The target was a TraR/DksA family transcriptional regulator from the Telluria group.

Target sequence: MNGLETQQWETLQERLRQDYAGLLAQLADETLHTAALRRPLPHETQASPSDNASQRSFEAQQMEAAAHTLQQLQSVRHALTKFAEASYGLCESCGDHIGYSRLNARPDARLCIDCQTRAELHGRPQPA

Starting minibinder sequence: SMSPEEKKIERLKKALEYLAGVVRKNMSEDMDEARRILRYYLGDDDYKGAEEMAKNEDKVRALIAALKKLKFKNPILKAKMKGAIERLEDALQ

A model of the two together, with the target as the first chain:
Amino acid sequence: MNGLETQQWETLQERLRQDYAGLLAQLADETLHTAALRRPLPHETQASPSDNASQRSFEAQQMEAAAHTLQQLQSVRHALTKFAEASYGLCESCGDHIGYSRLNARPDARLCIDCQTRAELHGRPQPA
Amino acid sequence: SMSPEEKKIERLKKALEYLAGVVRKNMSEDMDEARRILRYYLGDDDYKGAEEMAKNEDKVRALIAALKKLKFKNPILKAKMKGAIERLEDALQ
Repeated sequence: MNGLETQQWETLQERLRQDYAGLLAQLADETLHTAALRRPLPHETQASPSDNASQRSFEAQQMEAAAHTLQQLQSVRHALTKFAEASYGLCESCGDHIGYSRLNARPDARLCIDCQTRAELHGRPQPA
Repeated sequence: SMSPEEKKIERLKKALEYLAGVVRKNMSEDMDEARRILRYYLGDDDYKGAEEMAKNEDKVRALIAALKKLKFKNPILKAKMKGAIERLEDALQ
């Protein structure tokens, strides 16, 4: 279906389900760490400026990690919904087959390589 | 006359408001971590936060997963939290 053999279709779906579960567990851990960091420490009332700056930098890194993990989680769920719609493996831009080689490397890919390349060029006003 | 998606969002909103009520009504220090997690996801306004959160199924699943990692010493509070989490899981169906 959509350029995929039945076994490839089923294997990719199961990998995506496992990826979702793993990312969800990772995000739950990141949430607990981020929520705990907002708790005043018993000795922060004698605050060292260096300790407070280091804590804020660490908190910012944790919030960025959680946002990134959530973005990955949403990308994986989007791919999983395409199995129910029978559209998994189709490029969202041109409708062509994404191809097993690309999906095996990136199961949540939305675009074929040609459309991905064009999107990256137009999304960057200056070449990277 | 509501679409299936709108009905799901309404069920999720009500389940999130129920969870917030369980946590808010229980003044035990045993609920401190749950309160911090809810503040992280819902913000300071439970009703507005629940409305926004209900539109993002992945955030709801993340909230559930985080709450399931918590340990409660009081078995009554543990049972109340389990019930509130089950309401959210049911609403996700």

All structures and effects of sequence changes described here were inferred from computational predictions, not measured.

The first variant, A66->V in the binder's helix 4, was predicted to bind more weakly than the starting design. The alanine had rested against target A28 and T31. Valine kept both and reached L32, but binder A65 lost touch with target L24. The branched side chain may have held the helix slightly away from a surface it needed to lie close to.

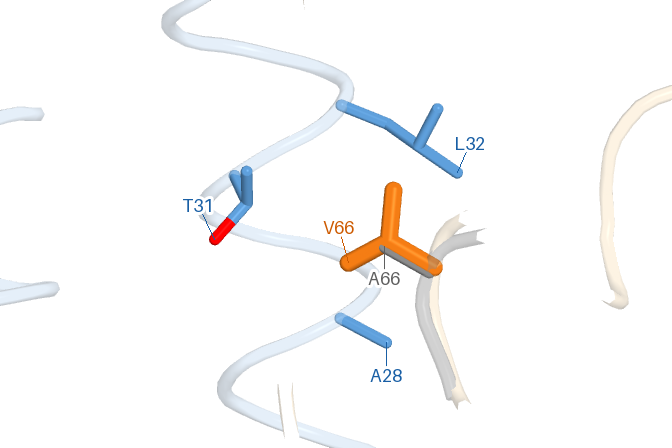
Binder A66->V beside target A28, T31 and L32, with the old side chain gray, the new one orange and target residues blue. Each close-up shows one of several predicted models, with close polar atoms joined by dashes; the text counts only contacts that most of the models share.

M31->F, in helix 2, left predicted affinity essentially unchanged. Neither side chain made a lasting contact with the target, and although binder I37 picked up target T31, the starting design remained the current lead.

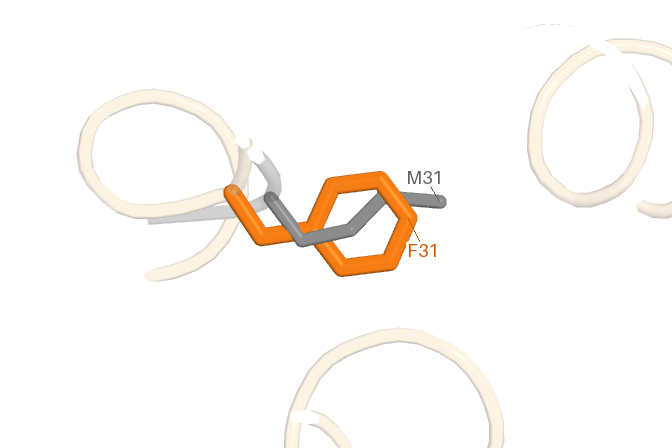
Binder M31->F, with no target residue near enough to be drawn.

With Y40->E, also in helix 2, predicted affinity fell sharply. The tyrosine had lain against target T31 and T34, whereas the variant could not be placed on the target with confidence. Threonines offer methyl groups for a ring to cover, and a smaller, charged glutamate was probably a poor substitute.

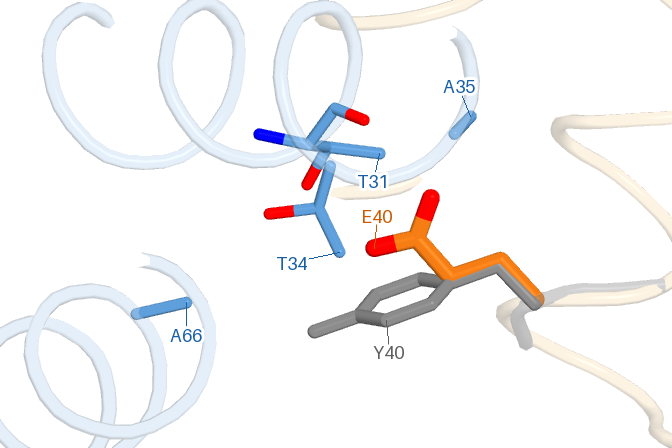
Binder Y40->E superimposed on the earlier design, near target T31, T34, A35 and A66.

I37->F/N56->K, in helix 2 and a loop respectively, was predicted to diminish binding greatly. Binder I37 had packed against target L32, while N56 only grazed Q74. No reliable complex emerged. A rigid ring may have been too bulky beside L32, but the lysine's share could not be separated out.

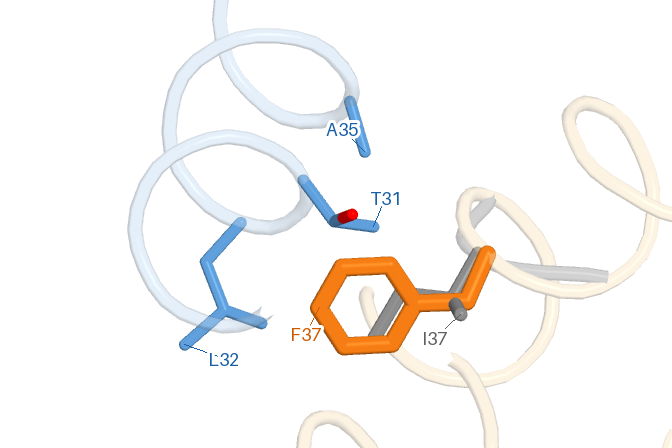
Binder I37->F superimposed on the earlier design, near target T31, L32 and A35.

The variant A66->I was predicted to bind far more weakly, and its position on the target became uncertain. Against target A28 and T31, alanine had fared best, valine worse and isoleucine worse again, which suggested there was little spare room between the helices here.

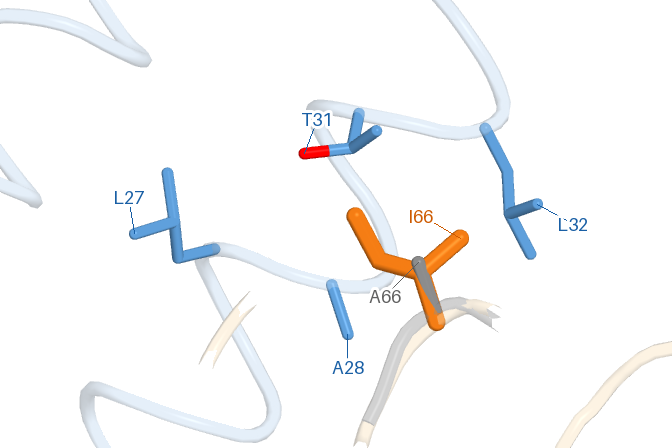
Binder A66->I superimposed on the earlier design, near target L27, A28, T31 and L32.

I37->V/A65->L was predicted to boost binding and became the current lead. In helix 4, A65 had touched only target L24, and leucine extended over A25 and A28 as well. In helix 2, the shorter valine merely brushed target L32 and A35. Binder D32 also gained contact with target L41 and a hydrogen bond to H43, though it sat near the like-charged E44, while binder D58 lost target Q74 and A66 lost T31. Leucine's wider nonpolar coverage was a plausible source of the gain, but neither replacement was tested alone.

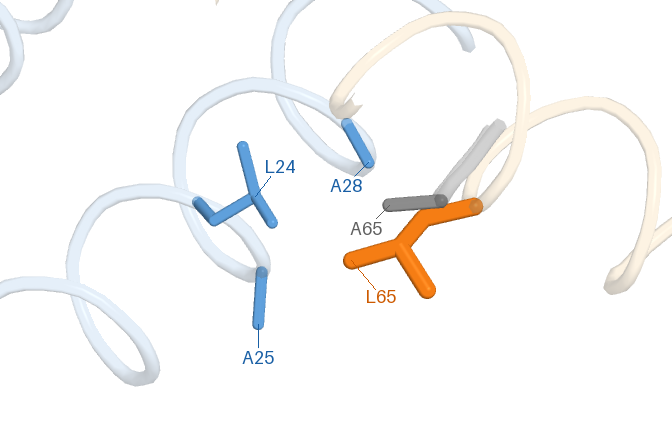
Binder A65->L beside target L24, A25 and A28.

Predicted affinity dropped steeply with R36->Y/R39->K, both in helix 2. In the current lead, binder R36 lay against target A35 and L41 and formed a salt bridge with E44. Binder R39 hydrogen-bonded to the backbone of the target's own R39, despite their like charges. The variant had no dependable binding mode. Tyrosine lacks the charge and lysine offers fewer hydrogen-bond donors, so either could have contributed.

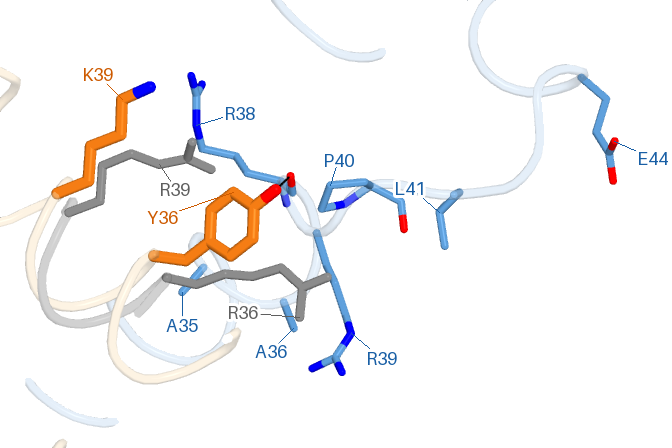
Binder R36->Y/R39->K near target A35, R38, R39, L41 and E44.

D58->N, in helix 4, was predicted to diminish binding. The aspartate had hydrogen-bonded to target Y20, packed against Y20, L73 and R77, and formed a salt bridge with R77. Asparagine kept only the hydrogen bond, and binder R61 now sat near the similarly charged R77. The neutral amide apparently gave up both charge pairing and packing with nothing in return.

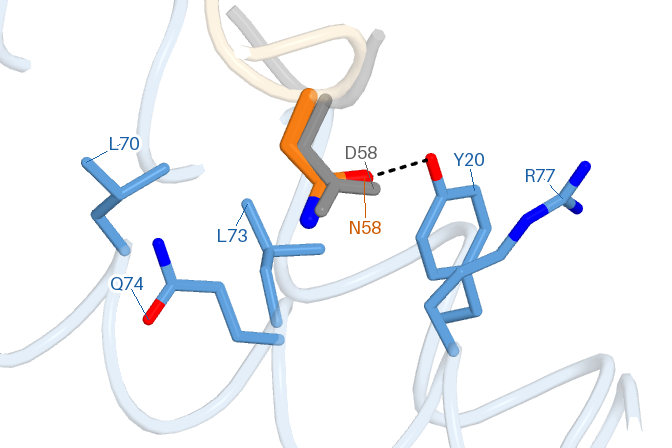
Binder D58->N among target Y20, L70, L73, Q74 and R77.

With V37->L, predicted affinity rose, and this variant took over as the current lead, retaining L65. Where valine had hardly reached target L32 and A35, leucine settled against L32. Its extra length probably closed a gap between nonpolar surfaces while leaving the side chain flexible enough to fit.

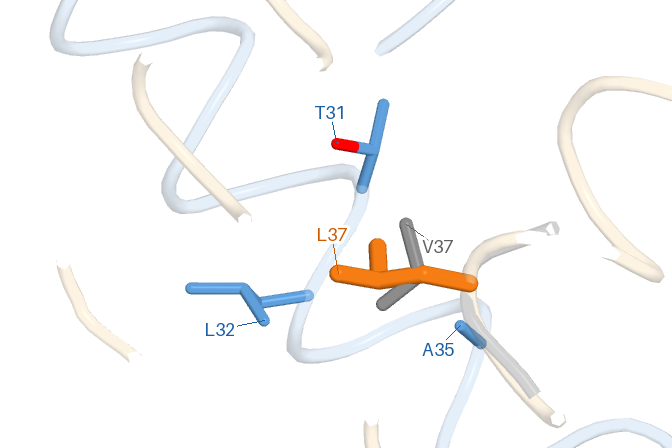
Binder V37->L beside target T31, L32 and A35.

R36->A/D58->N was predicted to bind much more weakly. The binder docked differently: position 36 left target A35, L41 and E44 for Y20 and L24, while position 58 left Y20, L73 and R77 and only skimmed L32, A35, A36 and R39. Removing a salt bridge from each end of the interface may have left too little to hold the orientation. D58->N had already been unfavorable alone, so the cost of the alanine was unclear.

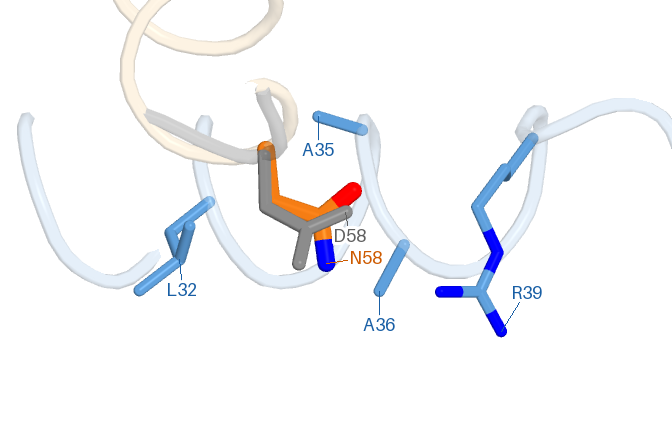
Binder D58->N near target L32, A35, A36 and R39, with the two designs superimposed.

Predicted affinity fell with N56->D/A66->V. The loop aspartate made a hydrogen bond to target Q74, which asparagine had scarcely touched, and valine met the same target residues as alanine, A28 and L32. Binder L65 gained contact with target A28, but K69 lost its packing against L32. The result was consistent with crowding at position 66, although the aspartate's own effect remained unknown.

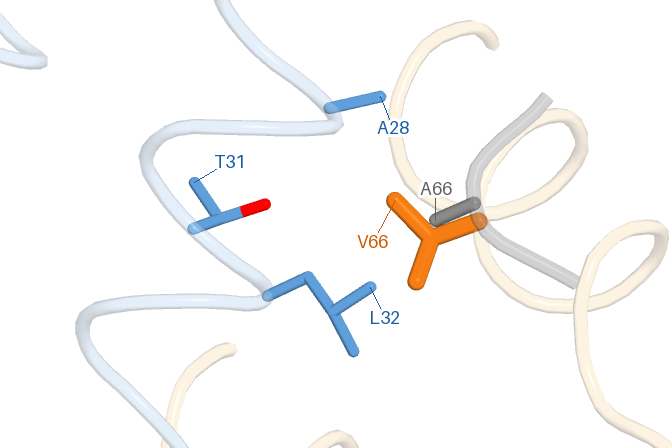
Binder A66->V beside target A28, T31 and L32.

K69->V/L70->F, at the end of helix 4 and in the following loop, was predicted to bind more weakly. Binder K69 had formed a salt bridge with target D29 and leaned on L32, which binder L70 only grazed. The variant adopted another orientation, with valine against target L70 and phenylalanine against target L27 and L70. Losing the charge pair while adding nonpolar surface may have encouraged the move.

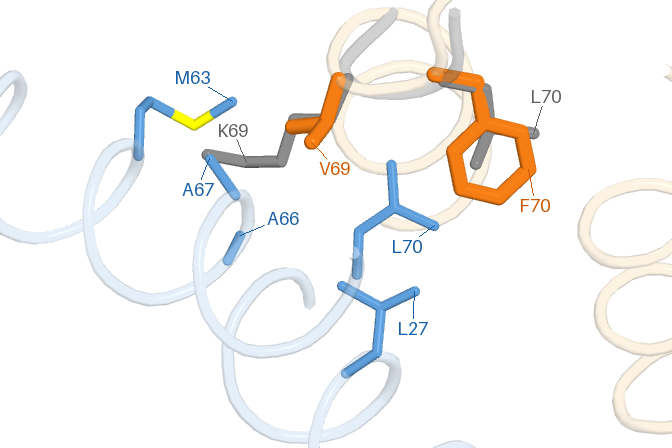
Binder K69->V/L70->F near target L27, M63, A66, A67 and L70, with the two designs superimposed.

For R36->Y/A66->V, predicted affinity fell a long way. No trustworthy arrangement was found in place of the one that had set binder R36 against target A35, L41 and E44, and binder A66 against A28 and L32. Valine had caused smaller losses before, so the tyrosine probably added to the damage, though it was never tried by itself.

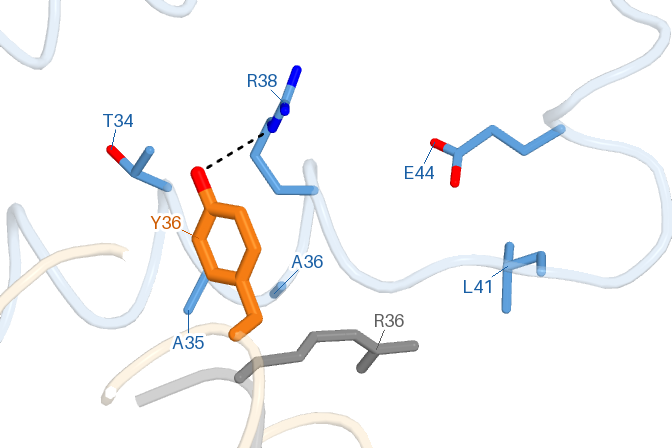
Binder R36->Y near target T34, A35, R38, L41 and E44.

L65->I made no appreciable difference to predicted binding, and the current lead kept its leucine. Isoleucine preserved the contact with target L24 and added A28. Meanwhile, binder D32 and R36 lost target L41, and R36 gave up its salt bridge with E44 and approached target R39. Either aliphatic side chain seemed to suit position 65, and the E44 pairing appeared dispensable.

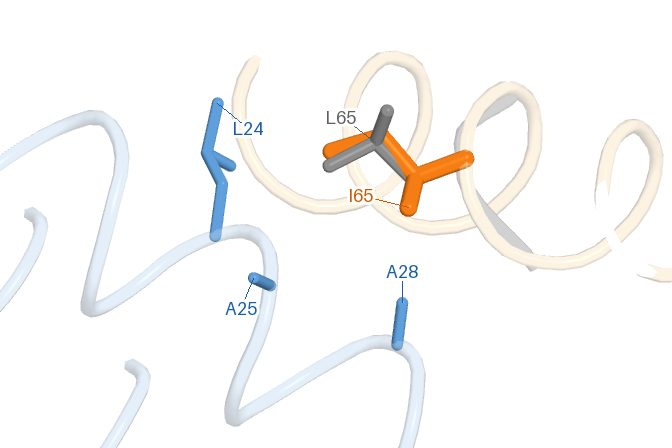
Binder L65->I beside target L24, A25 and A28.

Y41->Q/D58->L was predicted to bind more tightly and became the current lead, with L37 and L65 carried forward. In helix 2, glutamine still packed against target T31 but lacked the tyrosine's hydrogen bond. Leucine at 58 gave up the hydrogen bond to target Y20 and the salt bridge with R77, yet nestled among Y20, L70, L73, Q74 and R77. Binder L37 gained target A35, while R36 lost it and R61 lost Y20. The site around 58 is rich in nonpolar surface, including the stem of R77, so fuller packing could have repaid the lost charge in a way asparagine could not. The two replacements were not tested separately.

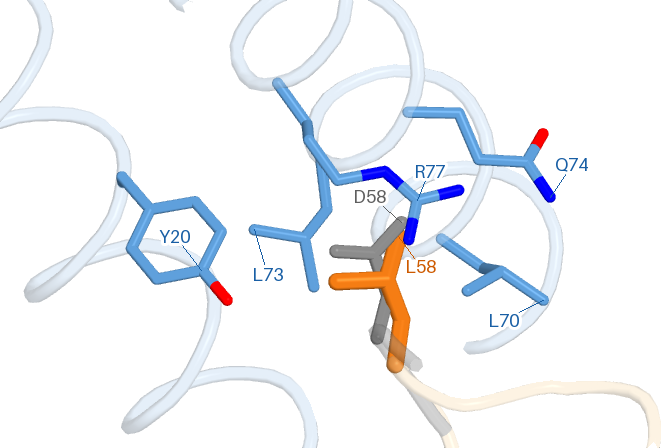
Binder D58->L among target Y20, L70, L73, Q74 and R77.

Y40->H/A62->L was predicted to diminish binding severely, and the complex could no longer be modelled with confidence. Binder Y40 had spread across target T31, T34, A35 and R38, and A62 in helix 4 had sat against L27. The smaller, more polar histidine may have covered its patch poorly, leucine may have crowded L27, or both.

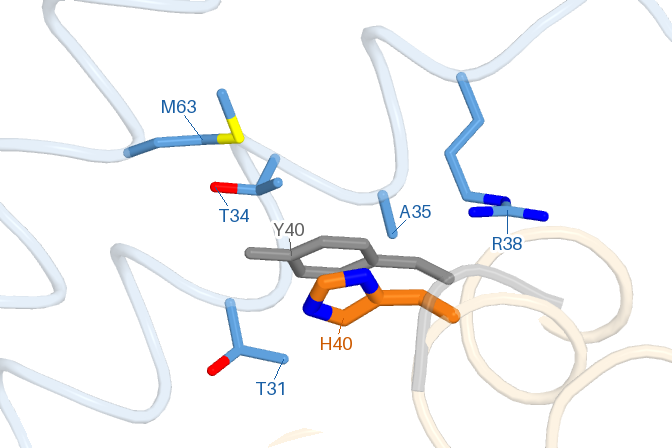
Binder Y40->H near target T31, T34, A35, R38 and M63.

With L37->H/L58->V, predicted affinity fell markedly. Histidine kept target L32 and A35 and added T31, while binder Q41 lost T31. Valine held on to target L70 and L73 but no longer reached Y20, Q74 or R77. A polar ring on a nonpolar patch and an underfilled site at 58 were both plausible causes.

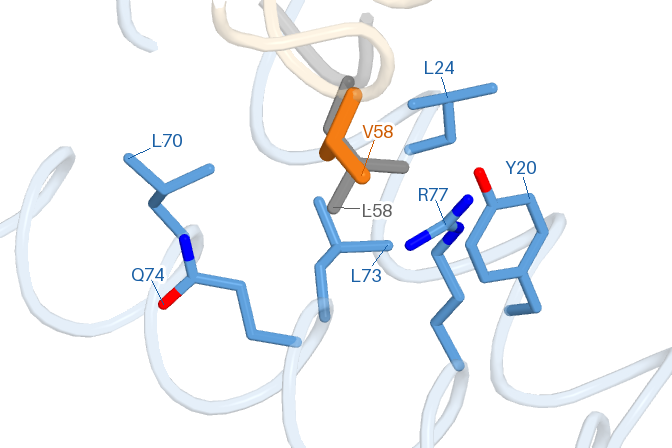
Binder L58->V among target Y20, L24, L70, L73, Q74 and R77.

The best design overall was the Y41->Q/D58->L variant, which differed from the start by I37->L/Y41->Q/D58->L/A65->L. Its interface was modelled with confidence, and it was predicted to bind far more tightly than the starting design.

Final sequence: SMSPEEKKIERLKKALEYLAGVVRKNMSEDMDEARRLLRYQLGDDDYKGAEEMAKNELKVRALILALKKLKFKNPILKAKMKGAIERLEDALQ

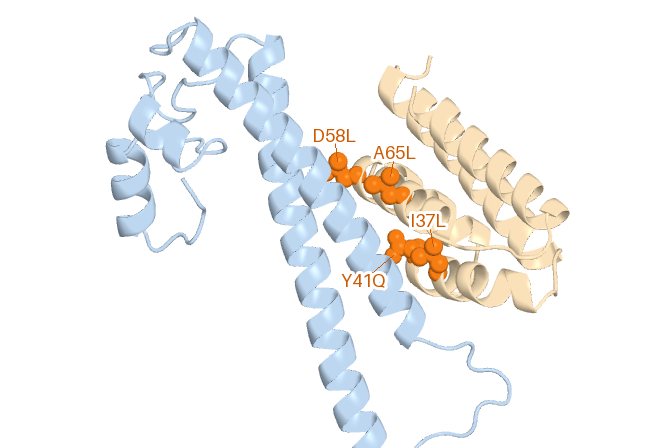
The final complex, with the target pale blue, the binder pale orange and side chains that differ from the start as orange spheres.

For this target, the predictions favored close, largely nonpolar packing by binder helices 2 and 4. On helix 2, they favored leucine at 37 against target L32 and A35, and tyrosine at 40 across T31, T34, A35 and R38, with glutamine acceptable at 41 beside T31. On helix 4, they favored leucine at 58 among target Y20, L70, L73, Q74 and R77, and leucine or isoleucine at 65 over L24, although both leucines arrived with a second replacement. Position 66, facing target A28 and L32, did best as alanine, and the same may hold for 62 against L27, on weaker evidence.

At the margins, the predictions supported keeping binder K69 paired with target D29 and retaining binder R36 and R39, though these were only ever changed in combinations. The clearest things to avoid were branched side chains at 66, glutamate at 40 and asparagine at 58. Rings at 37, tyrosine at 36, histidine at 40 and valine at 58 appeared only in paired replacements, all predicted to bind much more weakly.